The target is a bacterial DUF7660 domain-containing protein: MSGSDDLDELLERVNDEQSFIAFIQALGADFALERTMNEPLSPYGLGALGWENGSVDAFLEAAGAWAIDSSRLVGADVSSANVWQRCASILLAGKFYE

The starting antibody Fv (chains numbered sequentially, with heavy residues marked H:, light residues L: and target residues unmarked): VH: EVQLVQSGAEVKKPGSSVKVSCKASGGTLDHQTFSWVRQAPGQGLEWMGVIIGILGLINYAQKFQGRVTITADESTSTAYMELSSLRSEDTAVYYCARATRKRRPGSLLYWGQGTLVTVSS VL: NFMLTQPHSVSESPGKTVTISCTRSSGDIDDNDVQWYQQRPGSAPTTVIYENNKRPSGVPDRFSGSIDSSSNSASLTISGLKTEDEADYYCQSADDSRYIVVFGGGTKLTVL

Folding the sequences together gives this model.
């Protein structure tokens, strides 16, 4: 199972502070793992685990942009999902959203 | 690393439907942007629709609105394109293509091998 | 909705330079990234330029892309032409506000 698949499975199970903290730690570990892997970049410059945003500012800008865009497209019914899972989704988007 | 493998060639009768699959390896379809593009014999590339996975957004080219359905199955990492009410002019090679993980349709950076669909009576 | 217009065909001798244009009919060419695809007969398209002027690794540096805001166009330039460059070339952009992809009509490059 790829790191991206692992994060998506964890995301589905986020429903409280403990599971959210576990998700944050897994997301950070995913970045750290990619930086230590000895695999060549894709022809388009992506690492094996697909991190596109490798600095704190790029990551946070991407997460914020996704939060805004997804809120507009999904509409008010995004609130039917639990808030912990919503926050985890926002952070996950920081990995690769542009 | 990233590969898109499409289902095999199909021969269909007018009025029927076809469903082409596109299996991604080296990742999942979640959070990905995919387009379906077709090319009739001797013709150019024609965009059919896009799914922007991270936004949960699907949009179709106006020409195919009402006849095309794009879906994905995350459990098998497979995207599908179904085209209904087939006519002879729908004879074409159908491609799936993966864009970057942008909030917009973006670049089509990885292409499937193509699926020939022939519509004949 | 906008269109991308390419010449139907271009030709040039080996070793020379060819430029294929891609003109946007409405809105600004600068609003969206332009990609270029090469398609040899019987094959799927492959990307030779993405994000206006970037080359995927493995694409020779004799392929280059550029944007000209004054003519509202993009260009693919191939220098040092080789016979294996003979192919169809497509530009592609998008209309982000409508979430659509737009292809140019394609250009047949013949290398004499």
């Amino acid at each position: 199972m790829s790191g991206s698949d692992d994060l998506d499975e964890l995301l589905e199970r986020v429903n409280d502070e403990q599971s959210f903290i576990a998700f944050i730690q897994a997301l950070g570990a995913d970045f750290a793992l990619e930086r230590t892997m000895n695999e060549p970049l894709s022809p388009y410059g992506l690492g094996a685990l697909g991190w596109e945003n490798g600095s704190v500012d790029a990551f946070l800008e991407a997460a914020g942009a996704w939060a805004i865009d997804s809120s507009r497209l999904v509409g008010a019914d995004v609130s039917s999902a639990n808030v912990w899972q919503r926050c985890a989704s926002i952070l996950l988007a920081g990995k690769f959203y542009e | 690393e990233v590969q898109l493998v499409q289902s095999g060639a199909e021969v269909k009768k007018p009025g029927s439907s076809v469903k082409v699959s596109c299996k991604a390896s080296g990742g999942t379809l979640d959070h990905q942007t995919f387009s379906w593009v077709r090319q009739a014999p001797g013709q150019g590339l024609e965009w059919m629709g896009v799914i922007i996975g991270i936004l949960g957004l699907i949009n179709y080219a106006q020409k195919f609105q009402g006849r095309v359905t794009i879906t994905a199955d995350e459990s098998t990492s497979t995207a599908y394109m179904e085209l209904s009410s087939l006519r002879s002019e729908d004879t074409a090679v159908y491609y799936c293509a993966r864009a970057t993980r942008k909030r917009r349709p973006g670049s089509l950076l990885y292409w499937g091998q193509g699926t020939l669909v022939t519509v004949s009576s | 909705n906008f269109m991308l217009t390419q010449p139907h065909s271009v030709s040039e001798s080996p070793g020379k330079t060819v430029t294929i244009s891609c003109t946007r009919s409405s809105g600004d060419i600068d609003d969206n990234d332009v990609q270029w695809y090469q398609q040899r007969p019987g094959s799927a398209p492959t990307t030779v330029i993405y994000e206006n002027n970037k080359r995927p690794s493995g694409v020779p540096d004799r392929f280059s892309g550029s944007i000209d805001s004054s003519s509202n166009s993009a260009s693919l330039t191939i220098s040092g032409l080789k016979t294996e460059d003979e192919a169809d070339y497509y530009c592609q952009s998008a209309d982000d506000s409508r979430y659509i992809v737009v292809f140019g009509g394609g250009t047949k490059l013949t290398v004499l």

All structures and outcomes here are computed predictions, untested by experiment.

## Variant 1

Problem. The starting antibody cannot be placed reliably on the target, so the contacts of H: and L: residues alike are unknown. Weaker or stronger: the binder with L:P56→I in CDR-L2?

Solution. Weaker, by prediction. Placement remains uncertain, so no contact explains the loss.

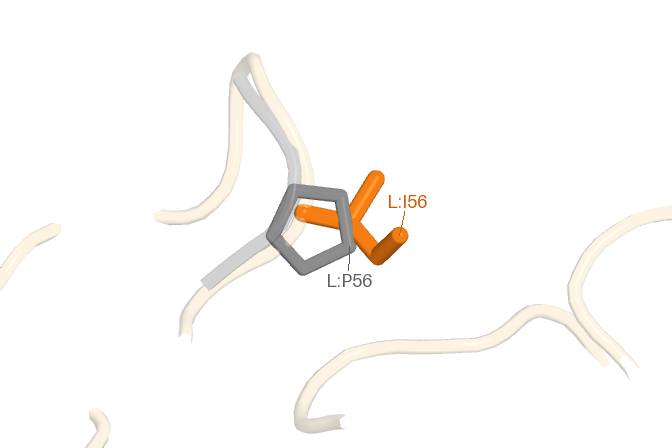
L:P56→I is shown with the old side chain gray and the new one orange; target residues, blue in close-ups, are too distant to appear. Throughout, dashed lines are the polar contacts of just the one model drawn; some don't hold up in repeat predictions, and the text doesn't count them.

## Variant 2

Problem. Framework residue L:Y50 likewise has no known partners. Is binding to the target worse or better with L:Y50→I?

Solution. Predicted binding is worse, again without a trustworthy structure to say why. The starting design remains the parent sequence.

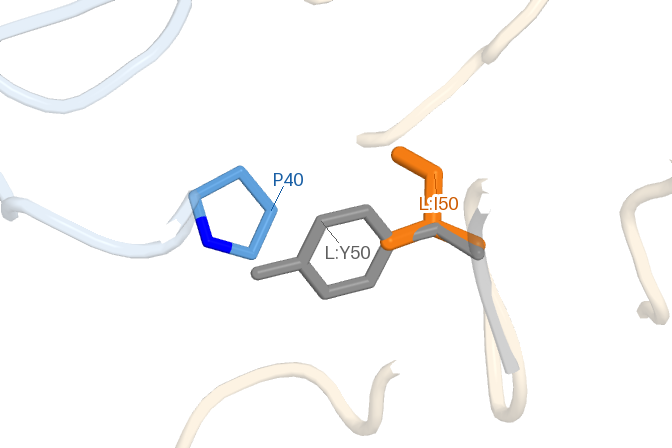
L:Y50→I is overlaid near target P40.

## Variant 3

Problem. H:K102 lies in CDR-H3, its contacts also unknown. Would you expect H:K102→R to help this binder engage the target?

Solution. Yes, it is predicted to help. The complex now has a credible arrangement, with H:R102 forming a salt bridge to target E52 and resting against F96. Lysine is also positive, so the advantage probably comes from arginine's broad, flat guanidinium group, which suits both carboxylates and aromatic rings. This becomes the parent sequence.

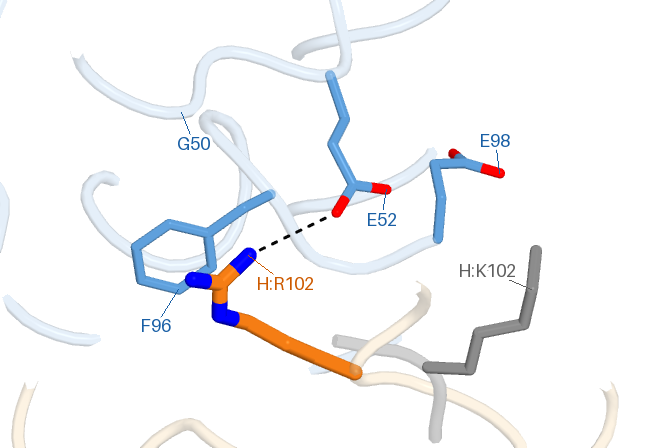
H:K102→R is shown with target G50, E52, F96 and E98.

## Variant 4

Problem. H:T28 in CDR-H1 grazes target D5. H:L109 in CDR-H3 lies against target Y44 and hydrogen-bonds to it through its own backbone. Weaker or stronger: the binder with H:T28→R and H:L109→A?

Solution. Stronger, as modelled. H:R28 forms salt bridges with D5 and D8, while H:A109 keeps both interactions with Y44. That tyrosine also gains packing from H:T100 and L:T47, plus a hydrogen bond from the latter. Charge pairing may help, as may extra room around Y44, but their effects cannot be separated. Both substitutions are carried forward.

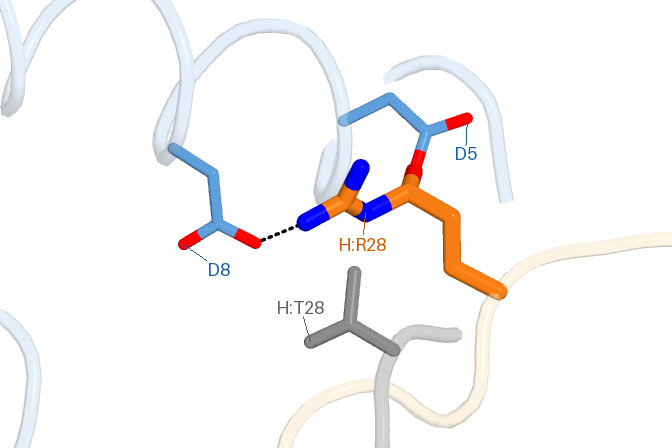
H:T28→R is shown beside target D5 and D8.

## Variant 5

Problem. H:D30 in CDR-H1 hydrogen-bonds to target S4 but sits near the similarly charged D8. H:A109 holds Y44. Is binding worse or better with H:D30→A and H:A109→W?

Solution. Far worse, in the prediction, and the binder loses its defined placement. Tryptophan may be too bulky where leucine and alanine fit, though losing the S4 bond could also matter. Neither substitution is kept.

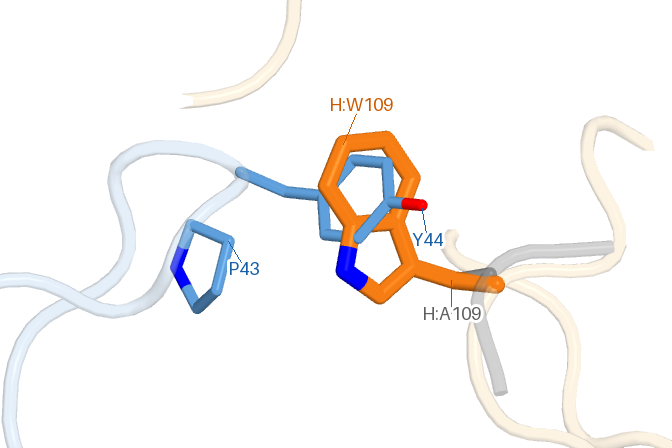
H:A109→W is overlaid on the parent complex beside target P43 and Y44.

## Variant 6

Problem. H:I54 in CDR-H2 nestles among target W66, F96 and Y97, its backbone hydrogen-bonded to W66. Would you expect H:I54→M to help this binder engage the target?

Solution. Yes, the predicted gain is large. Methionine preserves those contacts and also reaches A93, suggesting that a longer, flexible side chain fills this hydrophobic patch better. Elsewhere, H:R28 packs against D8, H:H31 meets F96, and H:D30 no longer sits close to D8. This becomes the parent sequence.

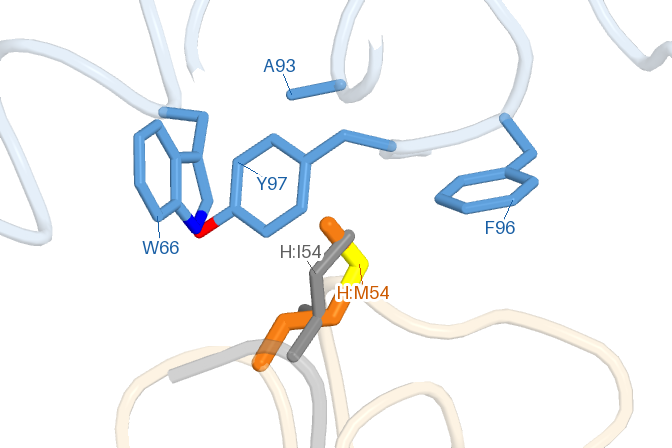
H:I54→M is shown among target W66, A93, F96 and Y97.

## Variant 7

Problem. In CDR-H3, H:T100 contacts target Y44, while H:R101 forms a salt bridge with E52 and lies against E98. Weaker or stronger: the binder with H:T100→V and H:R101→G?

Solution. Much weaker, as computed. Valine still meets Y44, but glycine loses the salt bridge and scarcely reaches E98. The H:A109 hydrogen bond to Y44 disappears, although H:L55 gains contact with Y97. The missing arginine is the likelier cause, but it is not tested alone. The parent sequence stays.

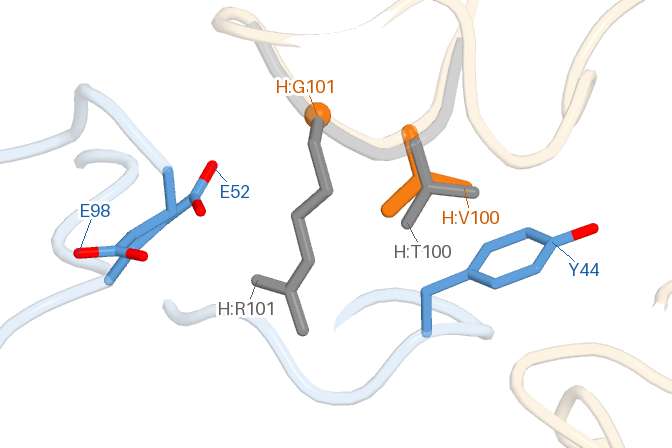
H:T100→V and H:R101→G are shown with target Y44, E52 and E98.

## Variant 8

Problem. H:L55 in CDR-H2 rests on target helix residues D69, S70 and L73, and H:R101 pairs with E52. Is binding worse or better with H:L55→I and H:R101→G?

Solution. Predicted binding is far worse. Isoleucine trades S70 for Y97, and the H:R101 salt bridge and H:A109 hydrogen bond vanish again. The repetition casts suspicion on glycine, which removes a charge and may loosen the loop. Both substitutions are dropped.

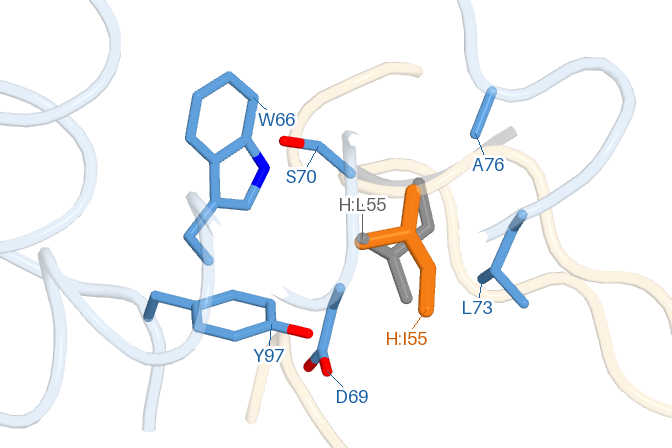
H:L55→I is shown with target W66, D69, S70, L73, A76 and Y97.

## Variant 9

Problem. H:T100 packs against target Y44. Would you expect H:T100→I alone to help this binder engage the target?

Solution. No, modelled engagement seems unaffected. Isoleucine maintains the contact, and a new salt bridge from H:R103 to D69 brings no clear benefit. Threonine's hydroxyl appears dispensable, which suggests that valine is the lesser problem in variant 7. The parent sequence keeps threonine.

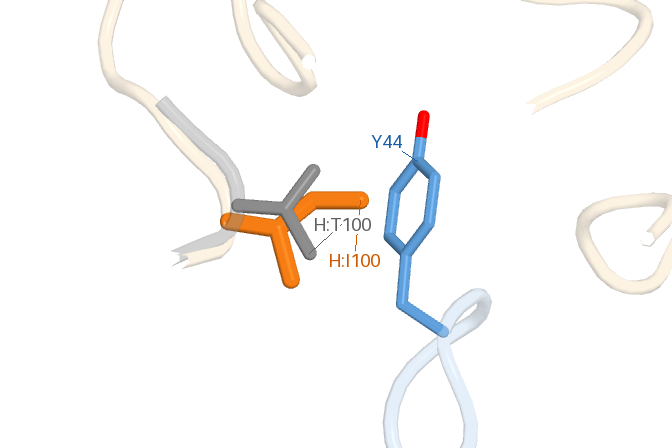
H:T100→I is shown beside target Y44.

## Variant 10

Problem. H:L57 in CDR-H2 touches target L73. H:R103 in CDR-H3 forms a salt bridge with E61, lies along Y97 and E98, and makes a backbone-to-backbone hydrogen bond with E98. Weaker or stronger: the binder with H:L57→N and H:R103→L?

Solution. Far weaker, by prediction, with no dependable placement. One substitution makes a hydrophobic contact polar and the other removes a charge partner, so either could be responsible. Neither is kept.

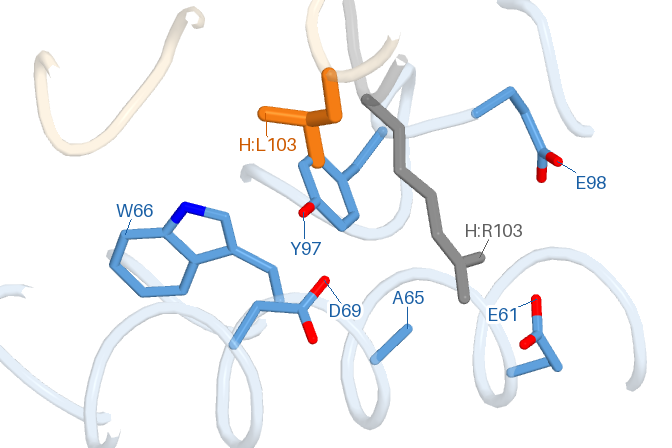
H:R103→L is overlaid on the parent complex with target E61, A65, W66, D69, Y97 and E98.

## Variant 11

Problem. H:H31 in CDR-H1 leans on target F96, while H:R101 engages E52 and E98. Is binding worse or better with H:H31→Y and H:R101→G?

Solution. Computed binding is much worse. Tyrosine keeps F96 and adds packing and a hydrogen bond with D8, but glycine only brushes the two glutamates. Every variant containing H:R101→G so far fares badly, which implicates it and leaves the tyrosine's own value unknown. The parent sequence stands.

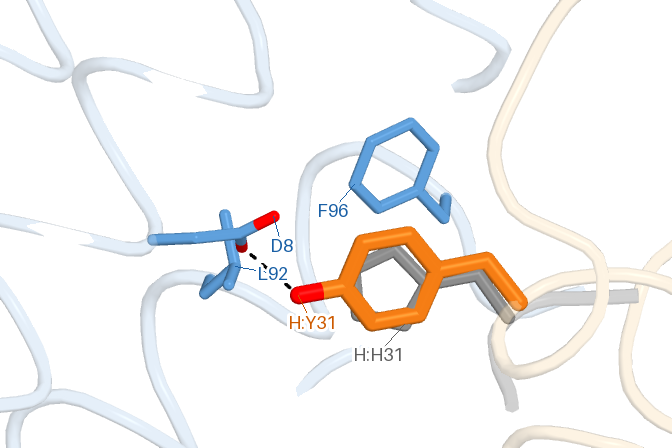
H:H31→Y is shown with target D8, L92 and F96.

## Variant 12

Problem. H:M54 sits against target W66, A93, F96 and Y97. Would you expect H:M54→D to help this binder engage the target?

Solution. No, it is predicted to hinder engagement severely, and no reliable complex emerges. Short, charged aspartate probably pays heavily to shed water in a patch that accepts isoleucine and prefers methionine. Methionine stays.

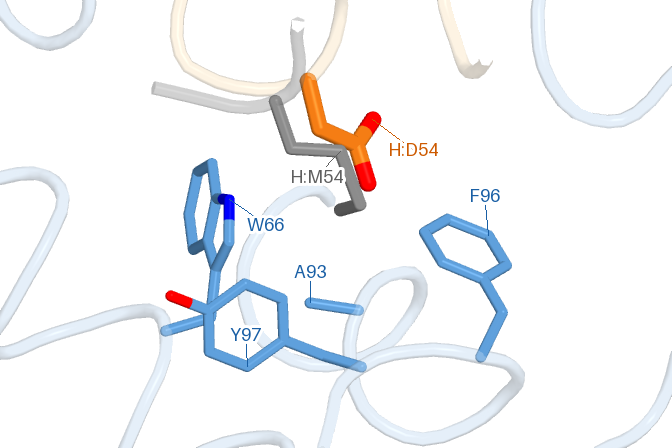
H:M54→D is shown with target W66, A93, F96 and Y97.

## Variant 13

Problem. H:R103 pairs with target E61, and H:Y110 in CDR-H3 packs against Y44. Weaker or stronger: the binder with H:R103→E and H:Y110→I?

Solution. Much weaker, as modelled, and the new contacts cannot be assigned. Glutamate would plausibly be repelled by E61 and E98, while isoleucine removes an aromatic partner of Y44. Their shares of the loss are unknown, and both are discarded.

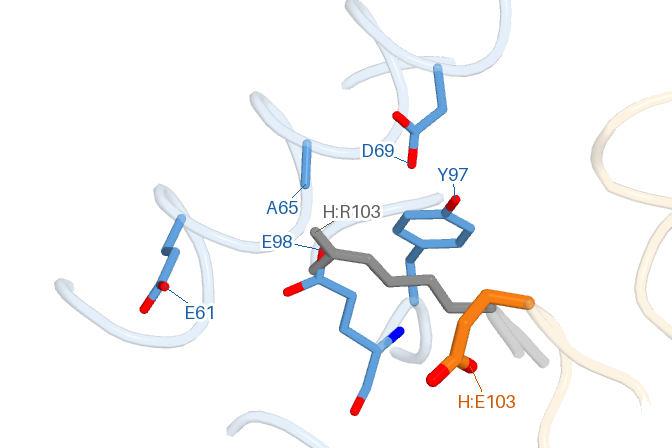
H:R103→E is shown with target E61, A65, D69, Y97 and E98.

## Variant 14

Problem. H:Y110 rests against target Y44, and L:S57 in CDR-L2 hydrogen-bonds to P43, backbone to backbone. Is binding worse or better with H:Y110→H and L:S57→T?

Solution. Worse, in the prediction. Threonine retains the bond and adds packing against P43, whereas histidine hardly reaches Y44. Reduced aromatic packing is the likelier explanation, though neither substitution is isolated. The parent sequence is unchanged.

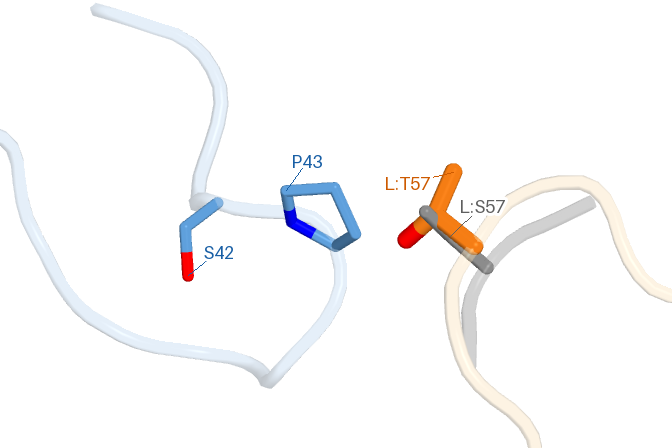
L:S57→T is shown beside target S42 and P43.

## Variant 15

Problem. H:R102 forms a salt bridge with target E52 and lies against F96. Would you expect H:R102→I to help this binder engage the target?

Solution. No, it is expected to hinder engagement greatly. Isoleucine keeps F96 but loses E52, and new bonds from H:H31 to D8 and H:R103 to D69 do not compensate. Since lysine also ranks below arginine, this position seems to need both arginine's charge and its shape. Arginine stays.

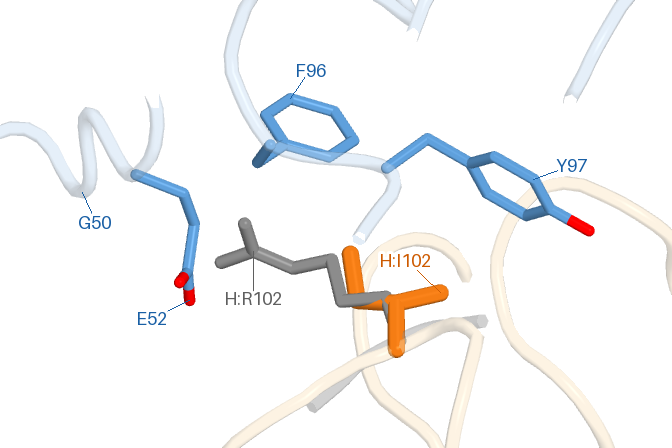
H:R102→I is shown with target G50, E52, F96 and Y97.

## What the target wants

The best design is variant 6, which carries H:T28→R, H:I54→M, H:K102→R and H:L109→A and is predicted to bind far better than the start.

Its sequence is: VH: EVQLVQSGAEVKKPGSSVKVSCKASGGRLDHQTFSWVRQAPGQGLEWMGVIIGMLGLINYAQKFQGRVTITADESTSTAYMELSSLRSEDTAVYYCARATRRRRPGSLAYWGQGTLVTVSS VL: NFMLTQPHSVSESPGKTVTISCTRSSGDIDDNDVQWYQQRPGSAPTTVIYENNKRPSGVPDRFSGSIDSSSNSASLTISGLKTEDEADYYCQSADDSRYIVVFGGGTKLTVL

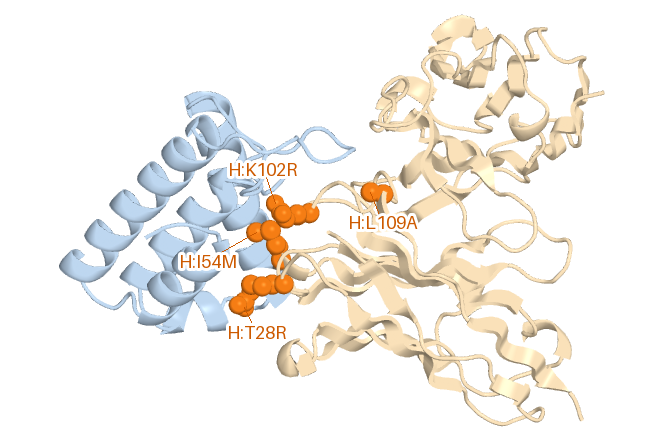
The final complex shows the target in pale blue and the binder in pale orange, with side chains that differ from the start as orange spheres.

The predictions favor arginines facing the target's acidic residues: H:R101 and H:R102 at E52, H:R103 at E61, and H:R28 at D8. The evidence is cleanest for H:R102, because the others change only alongside a second substitution. They also favor a long, flexible hydrophobic side chain, H:M54, against W66, A93, F96 and Y97, with H:L55 and H:L57 covering target L73.

In the modelled complex, both chains surround target loop residue Y44. Its partners include aromatic H:Y110 and L:Y50, small H:A109, L:T47, L:P56, and H:T100, where isoleucine serves about equally well. This arrangement may explain in hindsight why isoleucine is a poor replacement for L:Y50 or L:P56.

The predictions argue against removing or reversing the positive charges of CDR-H3 and against putting an acid in the aromatic patch. More tentatively, they disfavor crowding Y44 or taking away its tyrosine partners.